Substitutions in a nanobody against ribosomal protein bS20

Target, small ribosomal subunit protein bS20 (FCB group): MVREPRSPSARTAGRERRFPRFEKRELPVPTLKASKKSLRQARQRRIRNKGAMSTMRGAIKRVRQAGDGESARAALSSAISIIDRTVRKGVLHANTGSRYKSRLSRHVQKLG

Starting nanobody (VHH): EVQLVESGGGLVQAGGSLRLSCVASGIGSSLDFMAWYRQPPGNERDWVATIFDGYTFYADSVKGRFTVSRDNAKNTLYLQMNSLEPEDTATYYCWDFMRDIWGQGTLVTVSS

The two are predicted to dock like this:
């Protein structure tokens, strides 16, 4: 199954939109003199952020590109696990993870 | 008790090519969700590429030159690096998303 892309639509339109909130999960930039420990933790999170987010983007893309309900349900199970791990790594806030899972589940339900 | 071991680094002239390998070993090892990172001398480790079930993502600086792939039979992840430039000089690491573990790295030096 090739890259389809571009996945568009929001739940409401049937077109699978990309999850635009992805970008807003970046680690905070220090605005005041942060402690050495806080800076180190932010750096470690930042290093993993791109790898974890791209992994999650792949999982979401696979769900949206699945052409039938059976393959979509299998892909959804894996995507849920990956989103949960991304939240556990501190890369994604739990509320955002829940929103992603809900949007994907509704998409899969529309396929049958 | 999964371990990742990178290999294939070395000295190469600008314009050359090199293929890195990352072998996963240990009970429960798998290459389902992997990434390559690199750490140039004196700099932070930075993301290079991610592979998820056939989907791939690349940092802008390596798109079109680097290709990530895997061979599940050999439990090996590859990074094919073409058209190498001196700024590609770095220690290259593979990272396992699910287990949050790193290999020890393999050094690539690109000379002018």
């Amino acid at each position: 199954m090739v890259r389809e892309p571009r996945s568009p639509s929001a739940r409401t339109a049937g077109r699978e939109r990309r999850f635009p909130r992805f970008e807003k999960r970046e680690l905070p930039v220090p605005t005041l003199k942060a402690s050495k420990k806080s800076l180190r933790q932010a750096r470690q999170r930042r290093i993993r952020n791109k790898g974890a987010m791209s992994t999650m983007r792949g999982a979401i893309k696979r769900v949206r590109q699945a052409g039938d309900g059976e393959s979509a349900r299998a892909a959804l199970s894996s995507a849920i696990s990956i989103i949960d791990r991304t939240v556990r790594k501190g890369v994604l806030h739990a509320n955002t993870g829940s929103r992603y899972k809900s949007r994907l589940s509704r998409h899969v339900q529309k396929l049958g | 008790e999964v371990q990742l071991v990178e290999s294939g680094g070395g000295l190469v002239q600008a314009g050359g090519s090199l293929r890195l390998s990352c072998v996963a070993s240990g009970i429960g090892s798998s290459l389902d969700f992997m990434a390559w990172y690199r750490q140039p001398p004196g700099n932070e480790r930075d993301w290079v590429a991610t592979i998820f079930d056939g989907y791939t993502f690349y940092a802008d600086s390596v798109k079109g030159r680097f290709t990530v792939s895997r061979d599940n039979a050999k439990n090996t992840l590859y990074l094919q690096m073409n058209s190498l430039e001196p700024e590609d000089t770095a220690t290259y690491y593979c990272w396992d998303f699910m287990r949050d573990i790193w290999g020890q790295g393999t050094l690539v030096t690109v000379s002018s």

The site is a helical surface rich in arginine and lysine, lying between target Arg43 and Lys89. Both chains are numbered sequentially, without an antibody scheme. All structures and effects on binding here are computed, not measured. Each trial alters the nanobody and is compared with the parent, the best design so far, which only an improved variant replaces.

1. How does F33Y + Y55D change affinity for the target? Prediction: it probably lowers it greatly. In the parent, CDR1 Phe33 rests on target Thr55 and Ile82, while CDR2 Tyr55 lies against target Lys61 and Arg62 and hydrogen-bonds to Gln65. The variant cannot be placed reliably, and neither substitution can be singled out.

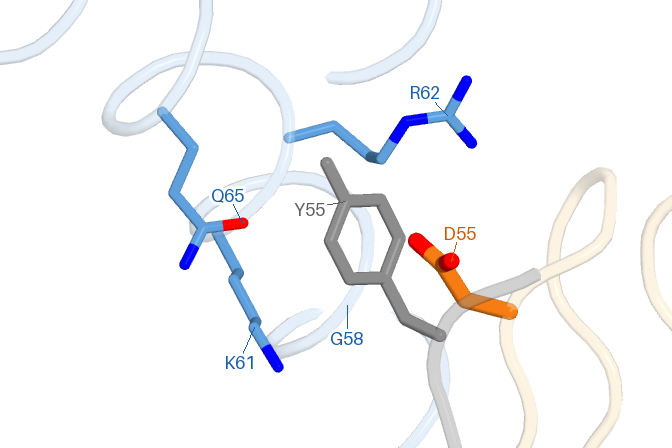
Y55D near target Lys61, Arg62 and Gln65, with the old side chain gray, the new one orange and target residues blue. Only one of the repeated predictions is pictured each time, with dashes for its possible hydrogen bonds; some don't hold up in repeat predictions, and the text doesn't count them.

2. Claim: Y55Q binds better than the parent. Agree or disagree? Prediction: disagree; it binds far worse. Again no dependable pose emerges. Glutamine can hydrogen-bond, but may lack the nonpolar bulk that tyrosine lays against target Lys61 and Arg62.

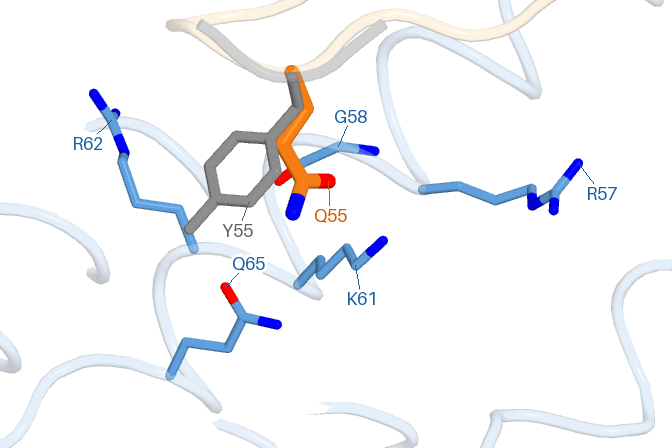
Y55Q laid onto the parent's pose, near target Lys61, Arg62 and Gln65.

3. Does F97E weaken or strengthen association with the target? Prediction: it strengthens it. CDR3 Phe97 contacted target Ala52, Thr55, Ile82, Arg85 and Lys89. Glu97 keeps only Lys89, now through a salt bridge that plausibly suits this basic surface. CDR2 also resettles, bringing Phe52, Asp53 and Tyr55 to target Ser78, so the gain may not be purely local. This variant becomes the parent.

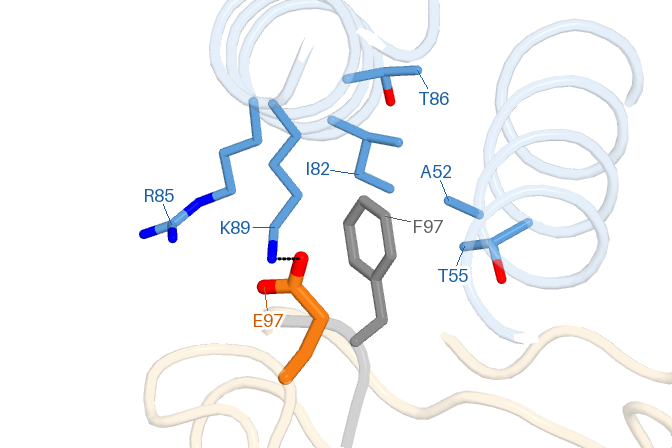
F97E among target Ala52, Thr55, Ile82, Arg85 and Lys89.

4. Rate Y55S + E97T for its effect on binding. Prediction: very harmful, most likely. The parent's Tyr55 now contacts target Arg62, Ala75 and Ser78 and hydrogen-bonds to the backbone of Ala74 and Ala75. The variant removes both this ring and the charge that pairs with target Lys89, and has no reliable pose. Either loss could matter.

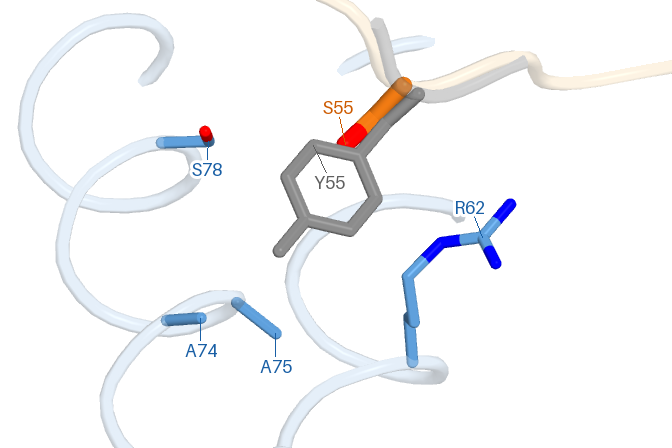
Y55S laid onto the parent's pose, near target Arg62, Ala75 and Ser78.

5. How does F52W + F57P change affinity? Prediction: it probably lowers it greatly. In CDR2, Trp52 keeps target Ser81 and Ile82, hydrogen-bonding to the serine, and trades Ser78 for Arg85. Phe57 covered target Thr55, Gly58, Ala59 and Ile82, whereas proline reaches only Thr55. The lost cover is a plausible cause, though not an isolated one.

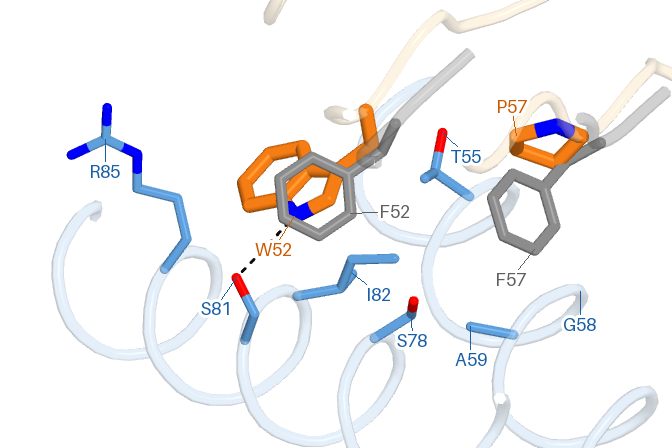
F52W + F57P near target Thr55, Gly58, Ser81, Ile82 and Arg85.

6. Claim: Y55F + T56R binds better than the parent. Agree or disagree? Prediction: disagree; it binds far worse. Phe55 stays against target Arg62, Ala75 and Ser78, but loses the hydrogen bonds to the target backbone. Neighboring Arg56 retains threonine's backbone bond to target Arg62 while adding positive charge near it. Either change could be responsible.

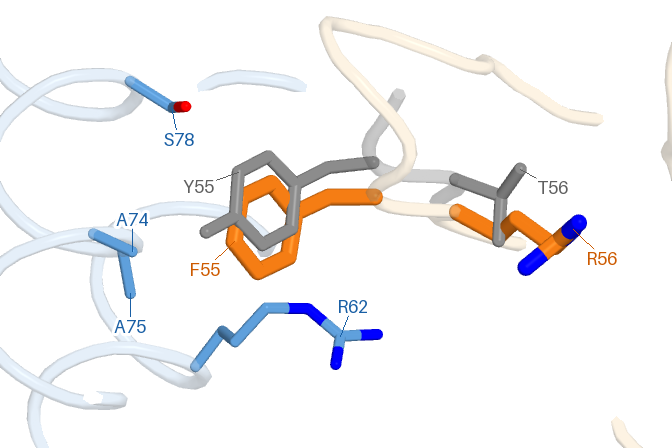
Y55F + T56R near target Arg62, Ala74, Ala75 and Ser78.

7. Does D100W weaken or strengthen association? Prediction: it weakens it. CDR3 Asp100 forms a salt bridge with target Arg48. Tryptophan instead lies against Arg48 and Lys89, while the nanobody's Trp102 loses touch with Arg48. In this parent, the new packing apparently does not repay those losses.

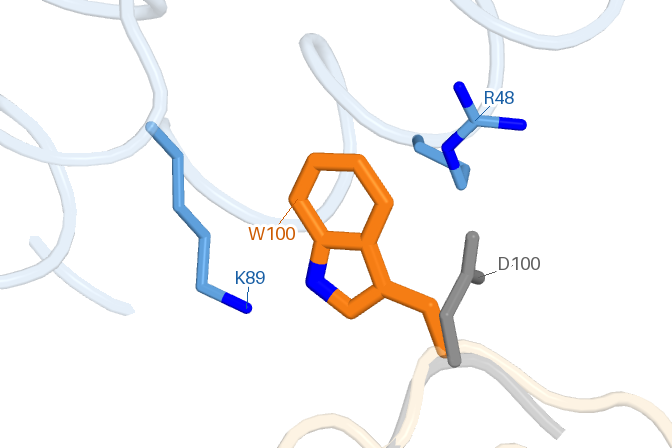
D100W with target Arg48 and Lys89.

8. Rate T56I + E97F for its effect on binding. Prediction: very harmful, most likely. Restoring phenylalanine removes the salt bridge to target Lys89, and isoleucine replaces a threonine whose backbone bonds to target Arg62. No trustworthy pose results. This agrees with trial 3, although T56I may contribute.

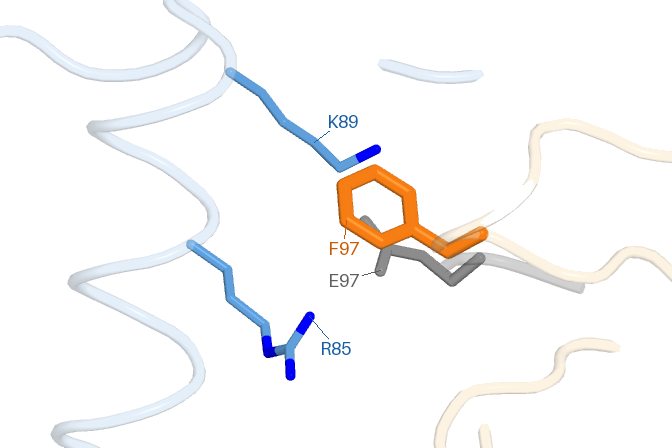
E97F laid onto the parent's pose, near target Arg85 and Lys89.

9. How does Y55I + M98D change affinity? Prediction: it probably raises it. Ile55 keeps contact with target Arg62 but gives up tyrosine's other partners. In CDR3, Met98 only grazed target Arg85, whereas aspartate forms a salt bridge with it. That pairing may explain the gain, but the substitutions are not tested separately. Both carry forward, and the nanobody's Asp100 no longer holds target Arg48.

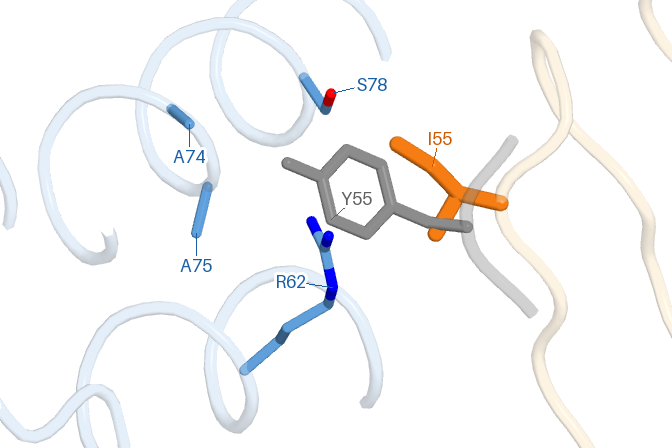
Y55I near target Arg62, Ala74, Ala75 and Ser78.

10. Claim: I55H binds better than the parent. Agree or disagree? Prediction: disagree; it binds far worse. Histidine adds target Ala74 and Ser78 to the Arg62 contact, and the nanobody's Asp100 regains its salt bridge, though its Phe57 leaves target Thr55. These contacts do not readily explain so large a drop.

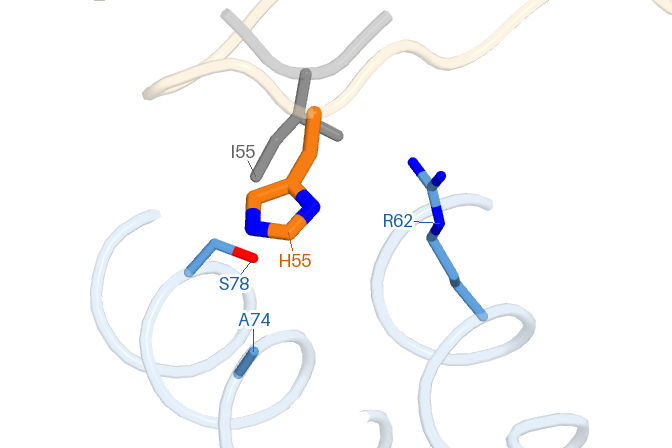
I55H near target Arg62, Ala74 and Ser78.

11. Does F33Y + D100W weaken or strengthen association? Prediction: it strengthens it. Tyr33 keeps phenylalanine's contact with target Arg85 and adds Thr55. Trp100 lies against target Arg48 and Lys89, where aspartate had no stable partner. Unlike in trial 7, there is no salt bridge to sacrifice, which may explain the reversal, though Tyr33 could also be responsible. Both enter the parent.

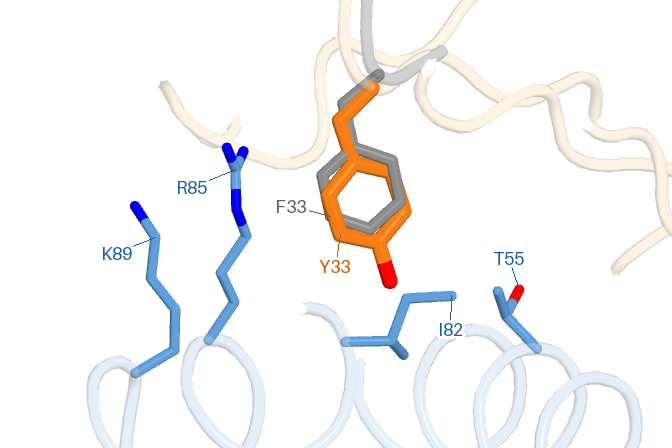
F33Y near target Thr55, Ile82 and Arg85.

12. Rate W100Y for its effect on binding. Prediction: neutral, most likely. The smaller ring keeps target Lys89 but loses Arg48, which the nanobody's Trp102 picks up, perhaps in compensation. The parent keeps Trp100.

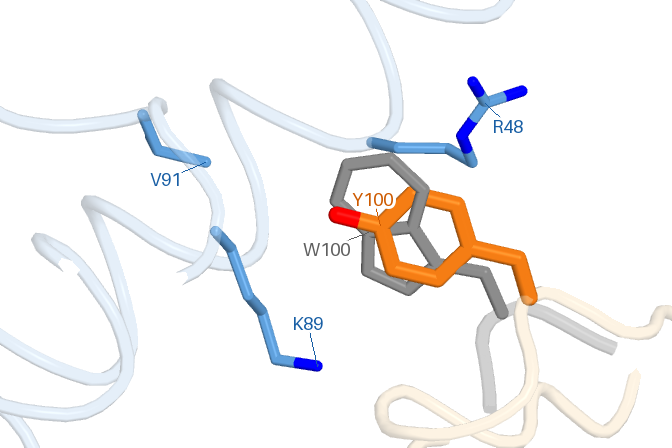
W100Y near target Arg48 and Lys89.

13. How does F52W + F57N change affinity? Prediction: it probably lowers it greatly. Of Phe52's target partners, Ser81, Ile82 and Arg85, tryptophan keeps only Ile82. Asn57 hydrogen-bonds to target Arg62 but abandons the patch Phe57 covered. As in trial 5, both phenylalanines go together, so their roles cannot be separated.

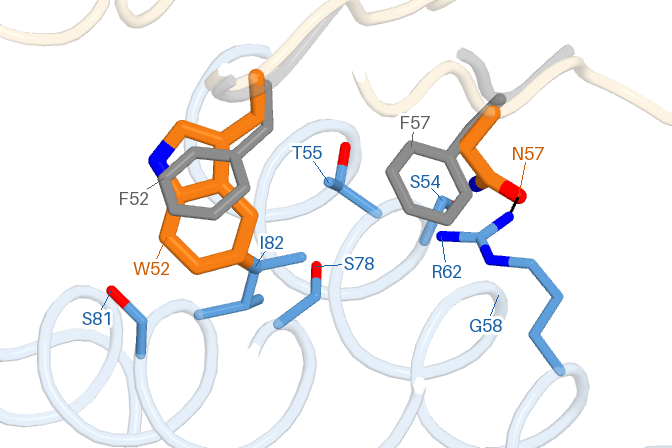
F52W + F57N near target Thr55, Gly58, Arg62, Ser81 and Ile82.

14. Claim: Y33T binds better than the parent. Agree or disagree? Prediction: disagree; it binds worse. Tyrosine spans target Thr55 and Arg85, while threonine only brushes Arg85. It seems too short to fill the space.

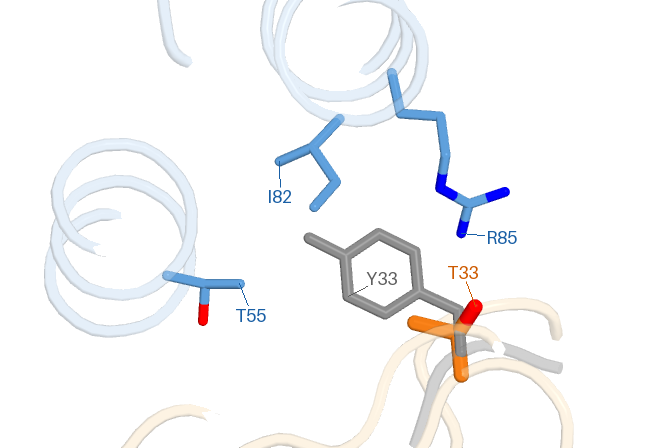
Y33T near target Thr55, Ile82 and Arg85.

15. Does Y33R + T50P weaken or strengthen association? Prediction: it weakens it greatly. The variant has no dependable pose. Arg33 would bring positive charge toward target Arg85, and proline cannot make the hydrogen bond from CDR2 Thr50 to target Thr55. Both are plausible liabilities.

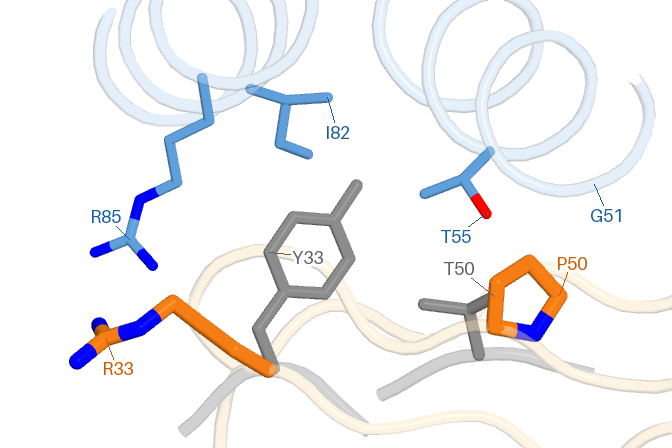
Y33R + T50P laid onto the parent's pose, near target Thr55 and Arg85.

16. Rate F52M + E97Y for its effect on binding. Prediction: very harmful, most likely. Met52 preserves phenylalanine's partners. Where Glu97 only skimmed target Ala52 and Lys89, tyrosine presses on Ala52 and hydrogen-bonds to its backbone. However, the nanobody's Asp98 loses its salt bridge to target Arg85. Weaker charge pairing may outweigh the new contacts, though Met52 could share the cost.

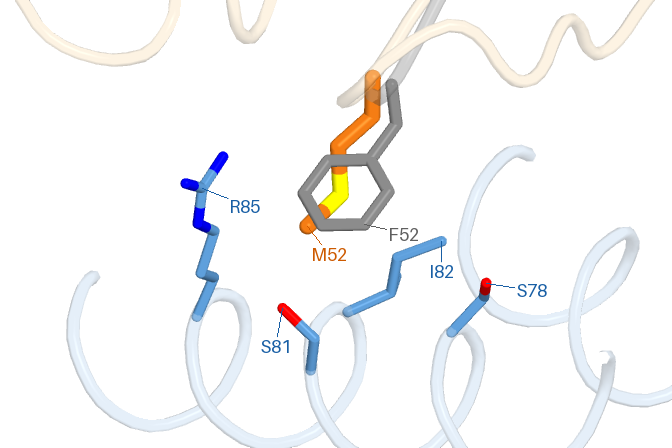
F52M near target Ser81, Ile82 and Arg85.

17. How does E97S change affinity? Prediction: it probably lowers it greatly. Serine, like glutamate, makes only slight contact with target Lys89, yet the pose shifts. The nanobody's framework Asp46 loses its salt bridge to target Lys50, and its Ile55 leaves target Arg62. The negative charge may help orient the nanobody even without close contact.

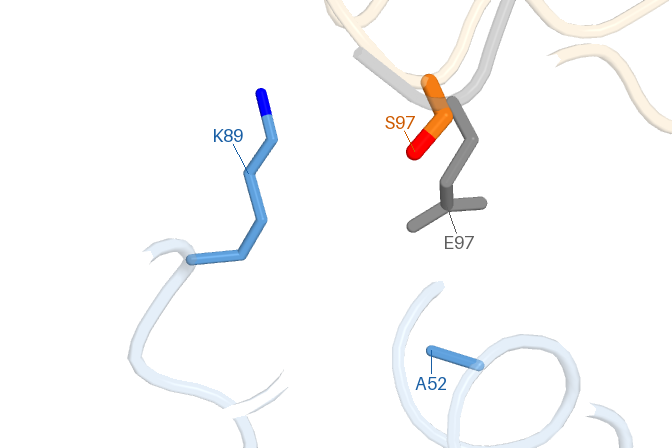
E97S near target Ala52 and Lys89.

18. Claim: I55L + R99F binds better than the parent. Agree or disagree? Prediction: disagree; it binds worse. Leucine only grazes target Arg62 and Ser78, where isoleucine sat against Arg62. In CDR3, Phe99 loses arginine's faint contact with target Lys89 and finds no lasting partner. Looser packing may contribute, but neither substitution is isolated.

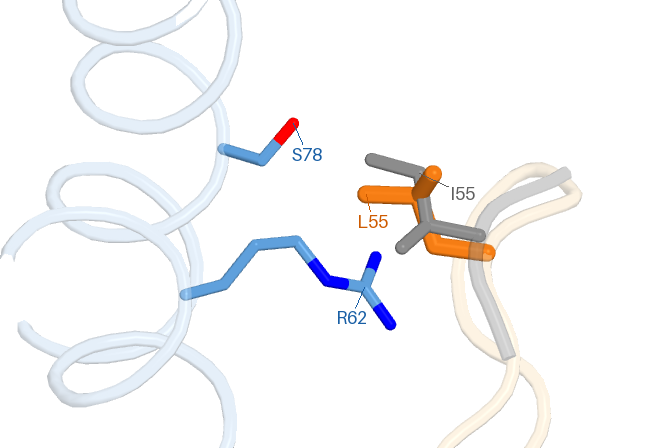
I55L near target Arg62 and Ser78.

19. Does Y33G + F57I weaken or strengthen association? Prediction: it weakens it greatly. Gly33 loses target Thr55 and scarcely reaches Arg85. Ile57 keeps much of phenylalanine's patch but trades target Ile82 for Arg62, and the nanobody's Trp100 leaves target Lys89. Trial 14 suggests that removing the ring at 33 accounts for part of the drop.

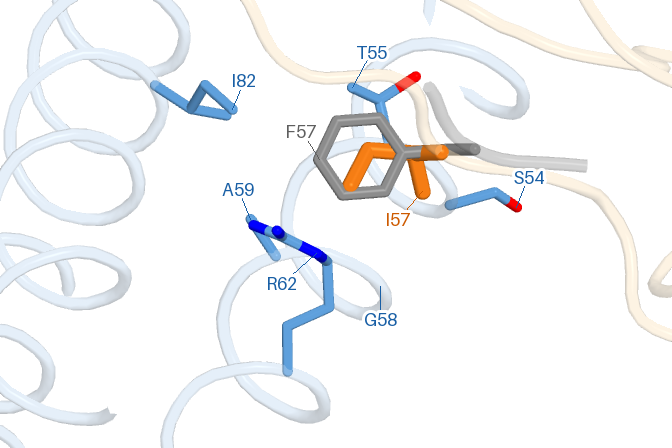
F57I near target Thr55, Gly58, Ala59, Arg62 and Ile82.

The best design comes from trial 11 and carries F33Y + Y55I + F97E + M98D + D100W. It has a confidently modelled interface and is predicted to bind far better than the start.

Final nanobody: EVQLVESGGGLVQAGGSLRLSCVASGIGSSLDYMAWYRQPPGNERDWVATIFDGITFYADSVKGRFTVSRDNAKNTLYLQMNSLEPEDTATYYCWDEDRWIWGQGTLVTVSS

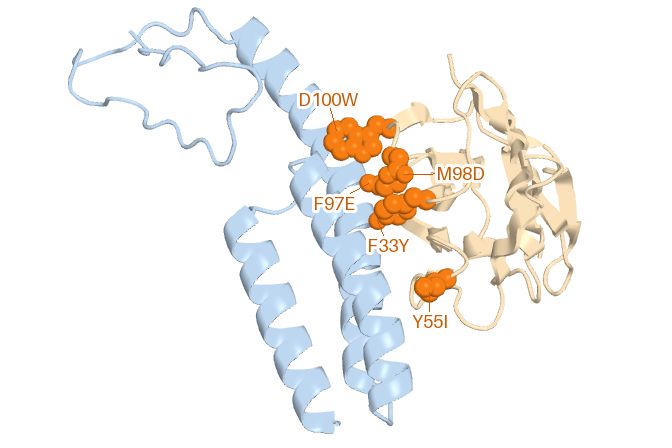
The final complex, target pale blue and nanobody pale orange, with side chains that differ from the start as orange spheres.

The predictions favor acidic side chains facing this target's basic ones. In CDR3, these are Glu97 near target Lys89 and Asp98 paired with target Arg85. In the framework, untested here, Glu44 pairs with target Arg43 and Arg46, and Asp46 with target Lys50.

They also favor nonpolar packing on the helices: an aromatic ring at nanobody position 33 against target Thr55 and Arg85, Phe52 and Phe57 around target Ile82, and Ile55 on target Arg62. The evidence for the two phenylalanines and Ile55 comes largely from paired substitutions. At 100, tryptophan and tyrosine serve about equally beside target Lys89.

The predictions disfavor removing the charge at 97, shrinking 33, placing glutamine or histidine at 55, and trading a working salt bridge for bulk at 100. New arginines and prolines also fare poorly, though only in paired substitutions. Extra contacts alone are no guarantee of better predicted binding.